Q: The target is the UPF0102 protein SAMN04488242_1074 from Actinomycetes: MVRLGKVSRALGNHGERCAARYLETLGLEIVERNWRCPRGELDIVAFDPAEDTLVFVEVKTRSGPGFGSPLEAITYAKARRLYQLALLWLGSSGRRARHIRVDGVGVLFGGGAPQISHIRGIAS

The starting antibody Fv, with heavy (HC) and light (LC) chains each numbered sequentially, is: VH: EVQLLESGGGLVQPGGSLRLSCAASGFTFSDASFSWVRQAPGKGLEWVSSIRRVRGRTYYADSVKGRFTISRDNSKNTLYLQMNSLRAEDTAVYYCAREADLFGSVREDEDVWGQGTTVTVSS VL: QAVLTQPASLSASPGASASLTCTLRSGKSLGNKGVYWYQQKPGSPPQYLLRYFSDLLKQQGSGVPSRFSGSKDASANAGILLISGLQSEDEADYYCMIDLPRSNVFGGGTKLTVL

In silico complex, binder last:
Amino acid sequence: MVRLGKVSRALGNHGERCAARYLETLGLEIVERNWRCPRGELDIVAFDPAEDTLVFVEVKTRSGPGFGSPLEAITYAKARRLYQLALLWLGSSGRRARHIRVDGVGVLFGGGAPQISHIRGIAS
Amino acid sequence: EVQLLESGGGLVQPGGSLRLSCAASGFTFSDASFSWVRQAPGKGLEWVSSIRRVRGRTYYADSVKGRFTISRDNSKNTLYLQMNSLRAEDTAVYYCAREADLFGSVREDEDVWGQGTTVTVSS
Amino acid sequence: QAVLTQPASLSASPGASASLTCTLRSGKSLGNKGVYWYQQKPGSPPQYLLRYFSDLLKQQGSGVPSRFSGSKDASANAGILLISGLQSEDEADYYCMIDLPRSNVFGGGTKLTVL
């Protein structure tokens, strides 16, 4: 019997923790999680000190293969919105950076260790 | 208030070496990123090298990589460019500049340029 | 590998406006990059004018008149420096630059003549 993957709140929270840990293995520093404002939310804000870049990360979590890769859910419209939210976060945070980037991190849970996929620099 | 002053330019033969200095004042030197930018006679601006405030990372244009070394001495508020294996195409006015962050609200954190120092590589 | 292309020259009359373009080649989007603008007069070092990322994230250099402004044309993948109310002292070379994580890239410059 094949079940379609479904993301619950608990699974989504676990996926985000996996994504954060993965980003830390790349040398990124986690600056913010689950930032919200009236216009939307940002899953992870990270900082890459090697490139002086603030990285705004959308995390998509899936279980099972029924919905394709987790990152297929990140459309151009969503990327554009994430970019707008990133600018709002920057304005409210007072944080300094030379560069920003929007990334997608997919976390797929299935019969073993989670599979991570990472798209760097999603275009707006 | 903010000042950058380059020195150390001069005439040198191909294959020679020079060290440029950039003395800085009027701001917190250790909290800044810097670049060297050159301008050959009658030509446009060309980025040469940067040293970033975050972890002191250094970057170089392909044309100078392996020959030039950017460095800083925070105790002397001075930026350096060590130029080795000089070539005729390195002839230019060399500027140091403080790099402003793109994202930030600090009003005093804007690009500032020095007056330049001339390097002539000729036999 | 990024290439910024600027027109070599542009002429405009005193009191008019000049729109200086800075086009990013190589298939990369300018939409996630800051565009920096500099003015250089003969015999002088370049001077910072402004930077523009978006209307929410832009900065005017100290002492730079408000008649200088930055923008982007997304369809042309270009940064724009607009100079309104042109004055004779605005005659200069103008350079754009983008700041990449591991490099900076300058445009070739535009010589603005005020006739």
């Amino acid at each position: 019997m094949v079940r379609l993957g479904k993301v619950s709140r608990a699974l989504g929270n676990h996926g985000e923790r996996c994504a954060a840990r993965y980003l830390e293995t790349l040398g990124l520093e986690i600056v913010e999680r689950n930032w919200r404002c009236p216009r939307g939310e940002l899953d992870i804000v990270a900082f890459d000190p090697a490139e002086d870049t603030l990285v705004f990360v959308e995390v998509k979590t899936r279980s099972g293969p029924g919905f394709g890769s987790p990152l297929e859910a990140i459309t151009y419209a969503k990327a554009r919105r994430l970019y707008q939210l990133a600018l709002l976060w920057l304005g409210s945070s007072g944080r300094r950076a030379r560069h920003i980037r929007v990334d997608g991190v997919g976390v797929l849970f299935g019969g073993g260790a989670p599979q991570i996929s990472h798209i760097r620099g999603i275009a707006s | 208030e903010v000042q950058l002053l380059e020195s150390g330019g001069g005439l040198v033969q191909p294959g020679g070496s020079l060290r440029l200095s950039c003395a800085a004042s009027g701001f917190t030197f250790s909290d800044a990123s810097f670049s060297w930018v050159r301008q050959a006679p009658g030509k446009g601006l060309e980025w040469v090298s940067s040293i970033r405030r975050v972890r002191g990372r250094t970057y170089y244009a392909d044309s100078v990589k392996g020959r030039f070394t950017i460095s800083r001495d925070n105790s002397k508020n001075t930026l350096y460019l060590q130029m080795n294996s000089l070539r005729a195409e390195d002839t230019a006015v060399y500027y140091c500049a403080r790099e402003a962050d793109l994202f930030g609200s600090v009003r005093e954190d804007e690009d500032v340029w020095g007056q330049g120092t001339t390097v002539t590589v000729s036999s | 590998q990024a290439v910024l292309t600027q027109p070599a020259s542009l002429s405009a009359s005193p009191g008019a406006s000049a729109s200086l373009t800075c086009t990013l080649r190589s298939g990369k989007s300018l939409g996630n990059k800051g565009v920096y603008w500099y003015q250089q007069k003969p015999g002088s070092p370049p001077q910072y004018l402004l930077r523009y990322f978006s209307d929410l994230l832009k900065q005017q250099g100290s002492g730079v008149p408000s008649r200088f402004s930055g923008s982007k044309d997304a369809s042309a993948n270009a940064g724009i420096l607009l100079i309104s109310g042109l004055q004779s002292e605005d005659e200069a070379d103008y350079y754009c630059m983008i700041d990449l994580p591991r490099s900076n890239v300058f445009g070739g410059g535009t010589k603005l003549t005020v006739l």

A: All structures and outcomes here are computed predictions, untested by experiment.

Q: The first trial is LC Asp99→Asn in CDR-L3. The aspartate forms a salt bridge with target Arg98 and contacts target His99. Does the replacement undermine the starting design?

A: Yes, predicted binding falls, so the start remains the working design. Losing the charge may matter here, but the asparagine cannot be placed reliably enough to tell.

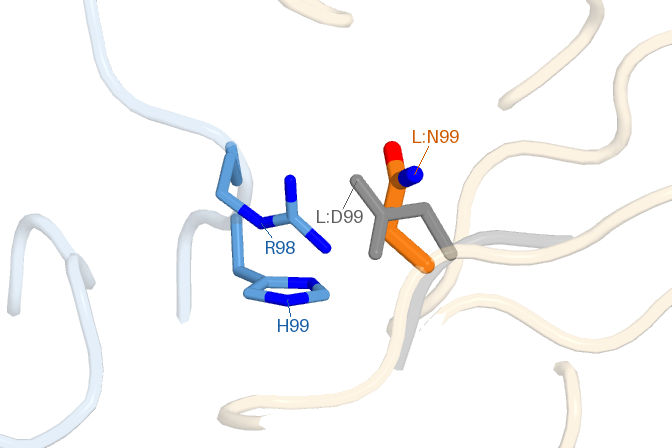
LC Asp99→Asn, with the old side chain gray, the new one orange, and target Arg98 and His99 blue. Each close-up shows one of several predicted models, with close polar atoms joined by dashes; the description keeps to bonds found in a majority of the models.

Q: HC Asp101→Glu in CDR-H3 comes with LC Leu57→Phe in CDR-L2. The aspartate pairs with target Arg96 and touches Ala97; the leucine meets target Leu87. Is binding raised, lowered or preserved?

A: Predicted binding rises greatly, and both replacements enter the working design. The glutamate keeps the salt bridge and reaches target Arg98, while the phenylalanine spans target Leu87 and Leu90. Longer reach and broader hydrophobic cover may both contribute.

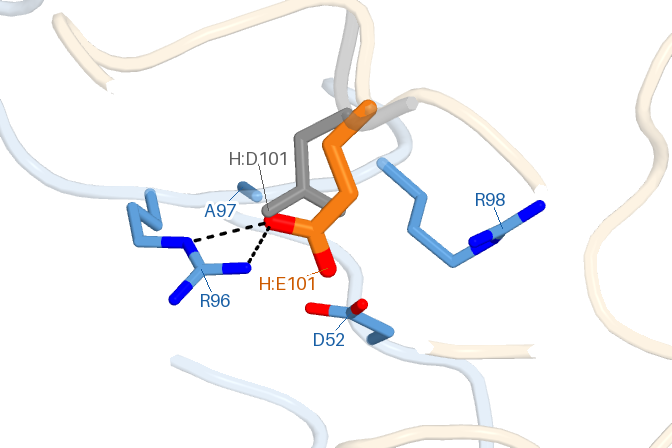
HC Asp101→Glu beside target Asp52, Arg96, Ala97 and Arg98.

Q: HC Glu101→His changes that new partner of target Arg96, while LC Pro101→Tyr changes a contact with target Glu51 and His99. Does this variant hold on more tightly?

A: No, its modelled grip loosens sharply. The histidine hydrogen-bonds to target Asp52 but lacks the salt bridge, and the tyrosine keeps proline's neighbours. The missing charge or an altered LC loop could be responsible.

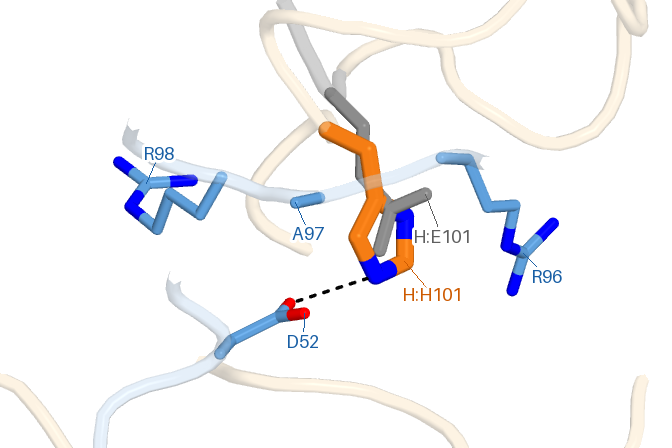
HC Glu101→His near target Asp52 and Arg96.

Q: Next come HC Phe103→Val and HC Gly104→Arg. The ring lies against target Leu90 and Ala97 through Ile100; the glycine grazes target Gly94 through Arg96. Do they undermine the working design?

A: Yes, severely, by prediction. Valine loses target Arg98 through Ile100 and a backbone hydrogen bond to Ala97, and the arginine finds no lasting partner. Valine probably fills the site poorly, though the two effects are not separated.

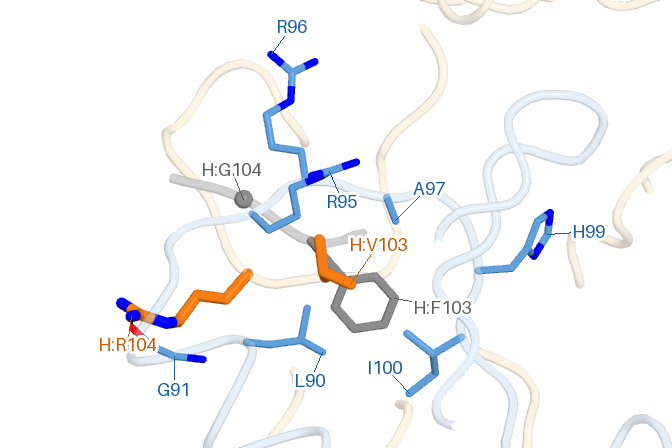
HC Phe103→Val and Gly104→Arg among target Leu90, Arg96, Ala97 and Ile100.

Q: LC Leu100 makes a backbone hydrogen bond with target His99. What does LC Leu100→Pro do to binding?

A: It lowers predicted binding. Proline only brushes that histidine, plausibly because its ring restricts the backbone and removes the amide hydrogen.

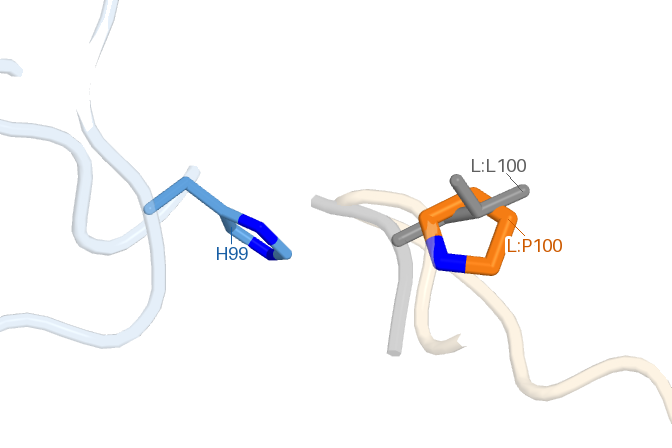
LC Leu100→Pro beside target His99.

Q: HC Arg53 in CDR-H2 rests against target Arg96 despite their like charges. Does HC Arg53→Glu tighten the hold?

A: No, the predicted hold is far weaker. No reliable placement emerges, so the cause is uncertain. An acid might be repelled by target Asp52, which pairs with this arginine in the starting design.

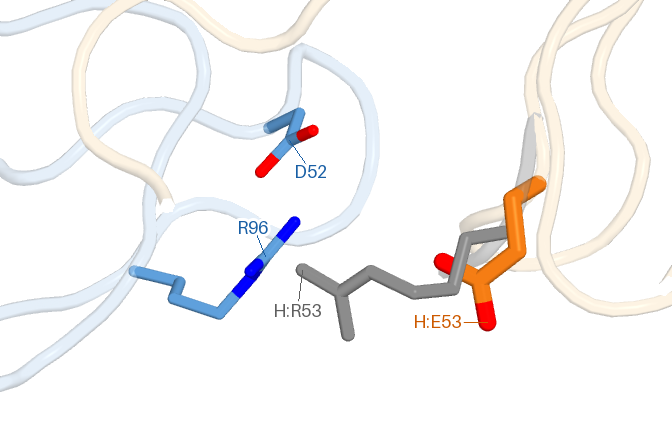
HC Arg53→Glu with target Asp52 and Arg96.

Q: HC Glu101→Asp restores the original residue where glutamate touches target Arg96 and Arg98. Does that undermine the working design?

A: Yes, computed binding drops. Aspartate still pairs with target Arg96 but gives up Arg98 for Ala97. Since LC Phe57 stays, the glutamate's extra length seems useful in itself.

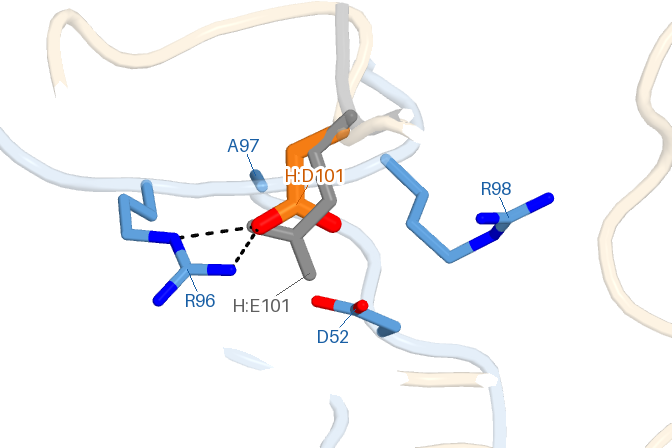
HC Glu101→Asp near target Arg96, Ala97 and Arg98.

Q: HC Phe103→Arg removes the ring from target Leu90 and Ile100, and LC Asp99→Ser removes an acid from target Arg98. Does binding rise, fall or stay?

A: Predicted binding stays about level, and neither is kept. The arginine lies against target Arg96, while serine hydrogen-bonds to target Arg98 and His99. Those bonds and new HC contacts around target Arg96 may offset the lost ring.

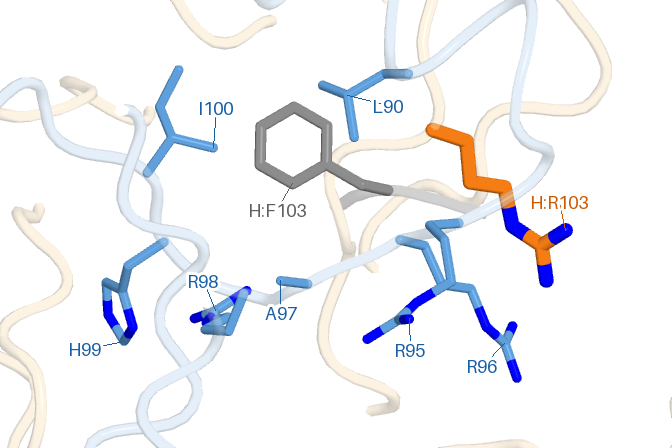
HC Phe103→Arg among target Leu90, Arg96 and Ile100.

Q: HC Arg52→Gly and HC Glu99→Met alter two residues touching target Arg98, the glutamate through a salt bridge. Is the grip tighter?

A: No, it is predicted to loosen. Glycine makes no stable contact, and methionine touches target Arg98 without pairing charges. Either loss could explain it.

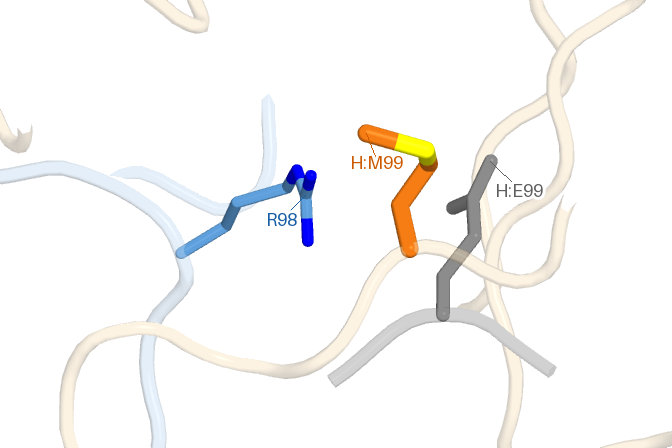
HC Glu99→Met beside target Arg98.

Q: LC Gly31 in CDR-L1 has no consistent contact with the target. Does LC Gly31→Phe undermine what already works?

A: No, it builds on it, improving predicted binding and joining the working design. The ring settles against Arg80 and Tyr83 on a target helix, probably covering surface that glycine cannot reach.

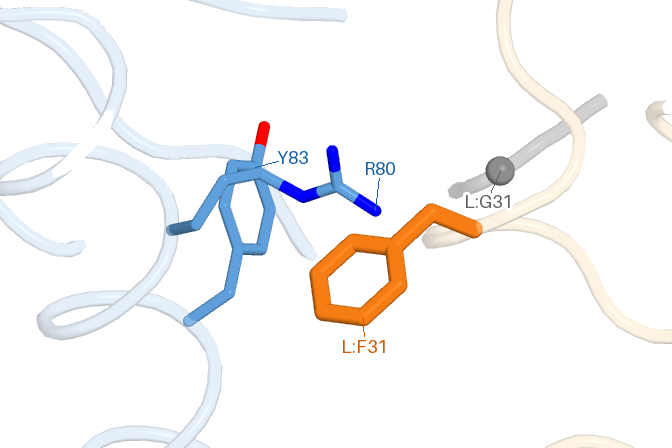
LC Gly31→Phe with target Arg80 and Tyr83.

Q: LC Asp99→Asn returns on this updated design, where the aspartate still engages target Arg98 and His99. Is binding raised, lowered or preserved?

A: It is roughly preserved in the prediction, and aspartate stays. Asparagine touches both residues without the salt bridge. Perhaps LC Phe31 now makes that charge pair less necessary.

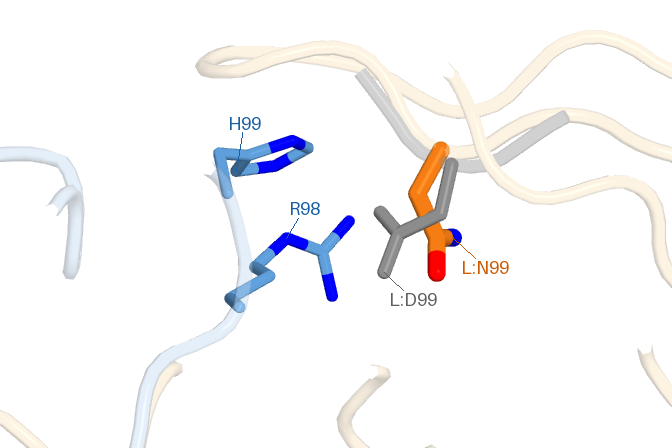
LC Asp99→Asn near target Arg98 and His99.

Q: HC Asp31 in CDR-H1 forms a salt bridge with target Arg96. Does HC Asp31→Trp hold on more tightly?

A: No, the modelled grip loosens. Tryptophan offers only a backbone hydrogen bond to that arginine, suggesting that charge is worth more than bulk here.

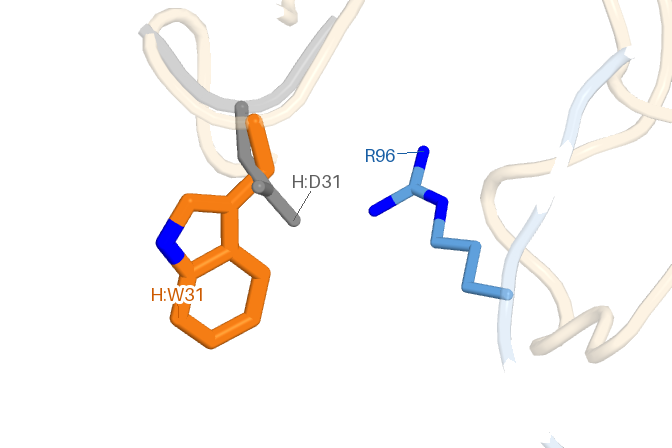
HC Asp31→Trp beside target Arg96.

Q: LC Asp99→Leu puts a hydrophobic residue where the acid meets target Arg98 and His99. Does it undermine the working design?

A: No, predicted binding keeps pace, though leucine is not adopted. It still touches both, and LC Leu100, Ser103 and Asn104 gain hydrogen bonds to target Arg98, possibly compensating for the salt bridge.

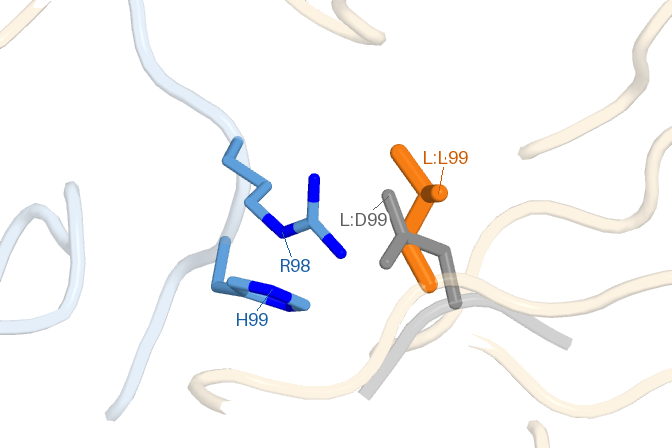
LC Asp99→Leu with target Arg98 and His99.

Q: HC Arg55 leans on target Pro49. Which way does HC Arg55→Leu move binding?

A: Predicted binding hardly moves, and arginine stays. Leucine meets the same proline, so this contact appears not to need a charge.

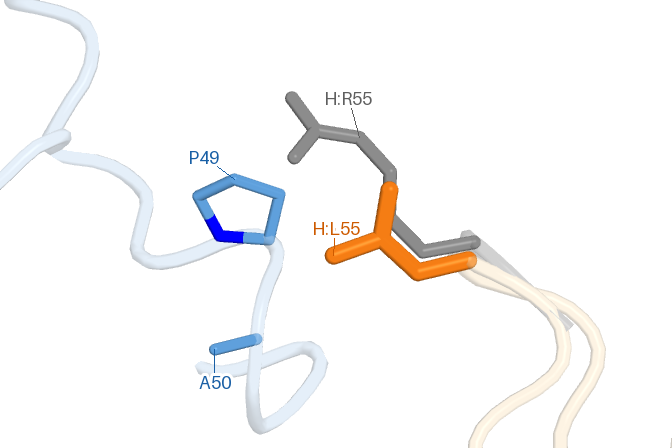
HC Arg55→Leu near target Pro49 and Ala50.

Q: Now HC Phe103→Arg comes alone, taking the ring from target Leu90 and Ala97 through Ile100. Is the hold tighter?

A: No, the computed hold weakens greatly. Arginine lies beside the like-charged target Arg96 and gives up the ring's contacts, both probably costly. Its earlier tolerance may depend on LC Ser99, though the working design also differs.

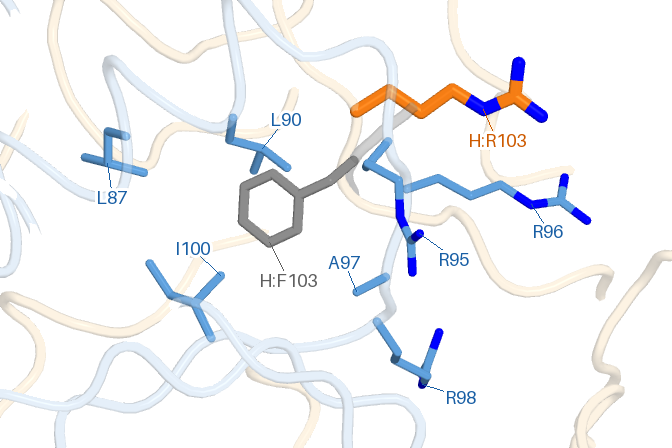
HC Phe103→Arg among target Leu90, Arg96, Ala97 and Ile100.

Q: LC Asn32→Asp changes a hydrogen-bond partner of target Tyr83, and LC Pro101→Ile a neighbour of target Glu51 and His99. Do they undermine the working design?

A: No, the pair is predicted to keep pace, and is not retained. Those contacts persist and aspartate adds target Ser124, but LC Asp99 and Leu100 lose backbone hydrogen bonds to target His99. Gains and losses may cancel.

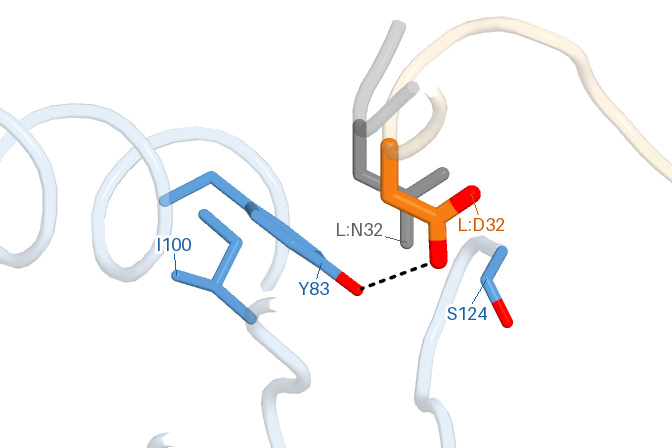
LC Asn32→Asp with target Tyr83, Ile100 and Ser124.

Q: HC Gly104→Arg now accompanies LC Asn32→Asp. The glycine skims target Gly94 through Arg96, and the asparagine bonds to target Tyr83. Is binding raised, lowered or preserved?

A: Predicted binding is about preserved, and neither is adopted. Aspartate keeps the hydrogen bond, while arginine meets target Arg96, where repulsion may offset the added contact. This hints that HC Val103 causes most of the earlier loss involving HC Arg104.

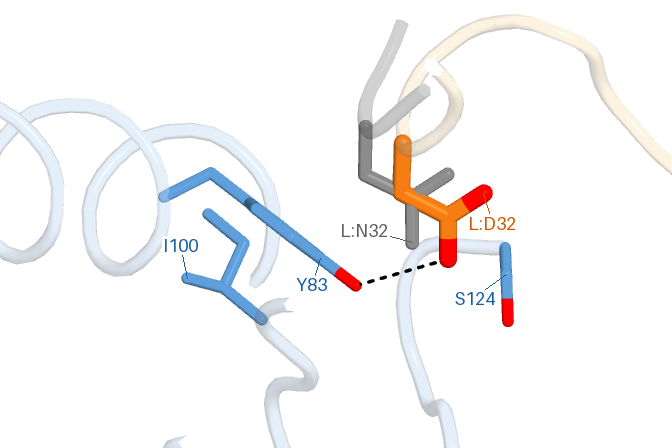
LC Asn32→Asp near target Tyr83, Ile100 and Ser124.

Q: Which design is best overall?

A: The one carrying HC Asp101→Glu, LC Leu57→Phe and LC Gly31→Phe. It is predicted to bind far better than the start, with moderate confidence in its interface: VH: EVQLLESGGGLVQPGGSLRLSCAASGFTFSDASFSWVRQAPGKGLEWVSSIRRVRGRTYYADSVKGRFTISRDNSKNTLYLQMNSLRAEDTAVYYCAREAELFGSVREDEDVWGQGTTVTVSS VL: QAVLTQPASLSASPGASASLTCTLRSGKSLFNKGVYWYQQKPGSPPQYLLRYFSDLFKQQGSGVPSRFSGSKDASANAGILLISGLQSEDEADYYCMIDLPRSNVFGGGTKLTVL

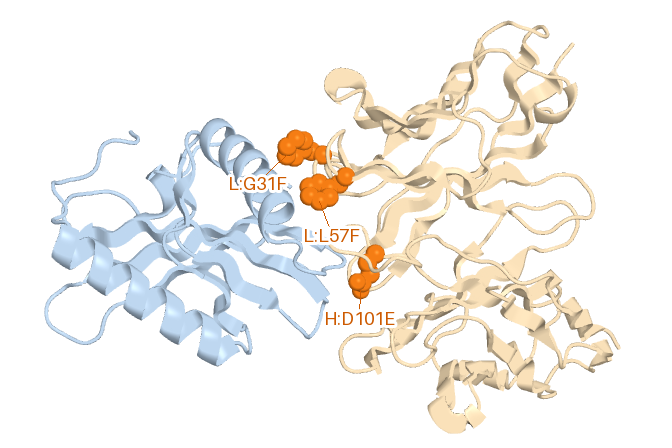
The final complex, with the target pale blue, the binder pale orange and the replaced side chains as orange spheres.

Q: What does this target want from a binder?

A: The predictions favor acids facing target Arg96 and Arg98: HC Asp31, glutamate rather than aspartate at HC 101, and possibly HC Glu99. They also favor aromatic rings along the target helix and nearby strand: HC Phe103 on Leu90 and Ile100, LC Phe31 on Arg80 and Tyr83, and perhaps LC Phe57, never tried alone, on Leu87 and Leu90.

They argue against an acid at HC 53, proline at LC 100 and, in most settings, losing the HC Phe103 ring. HC 55 tolerates leucine, and LC 99 can give up its charge in the improved designs, but neither change brings a predicted gain.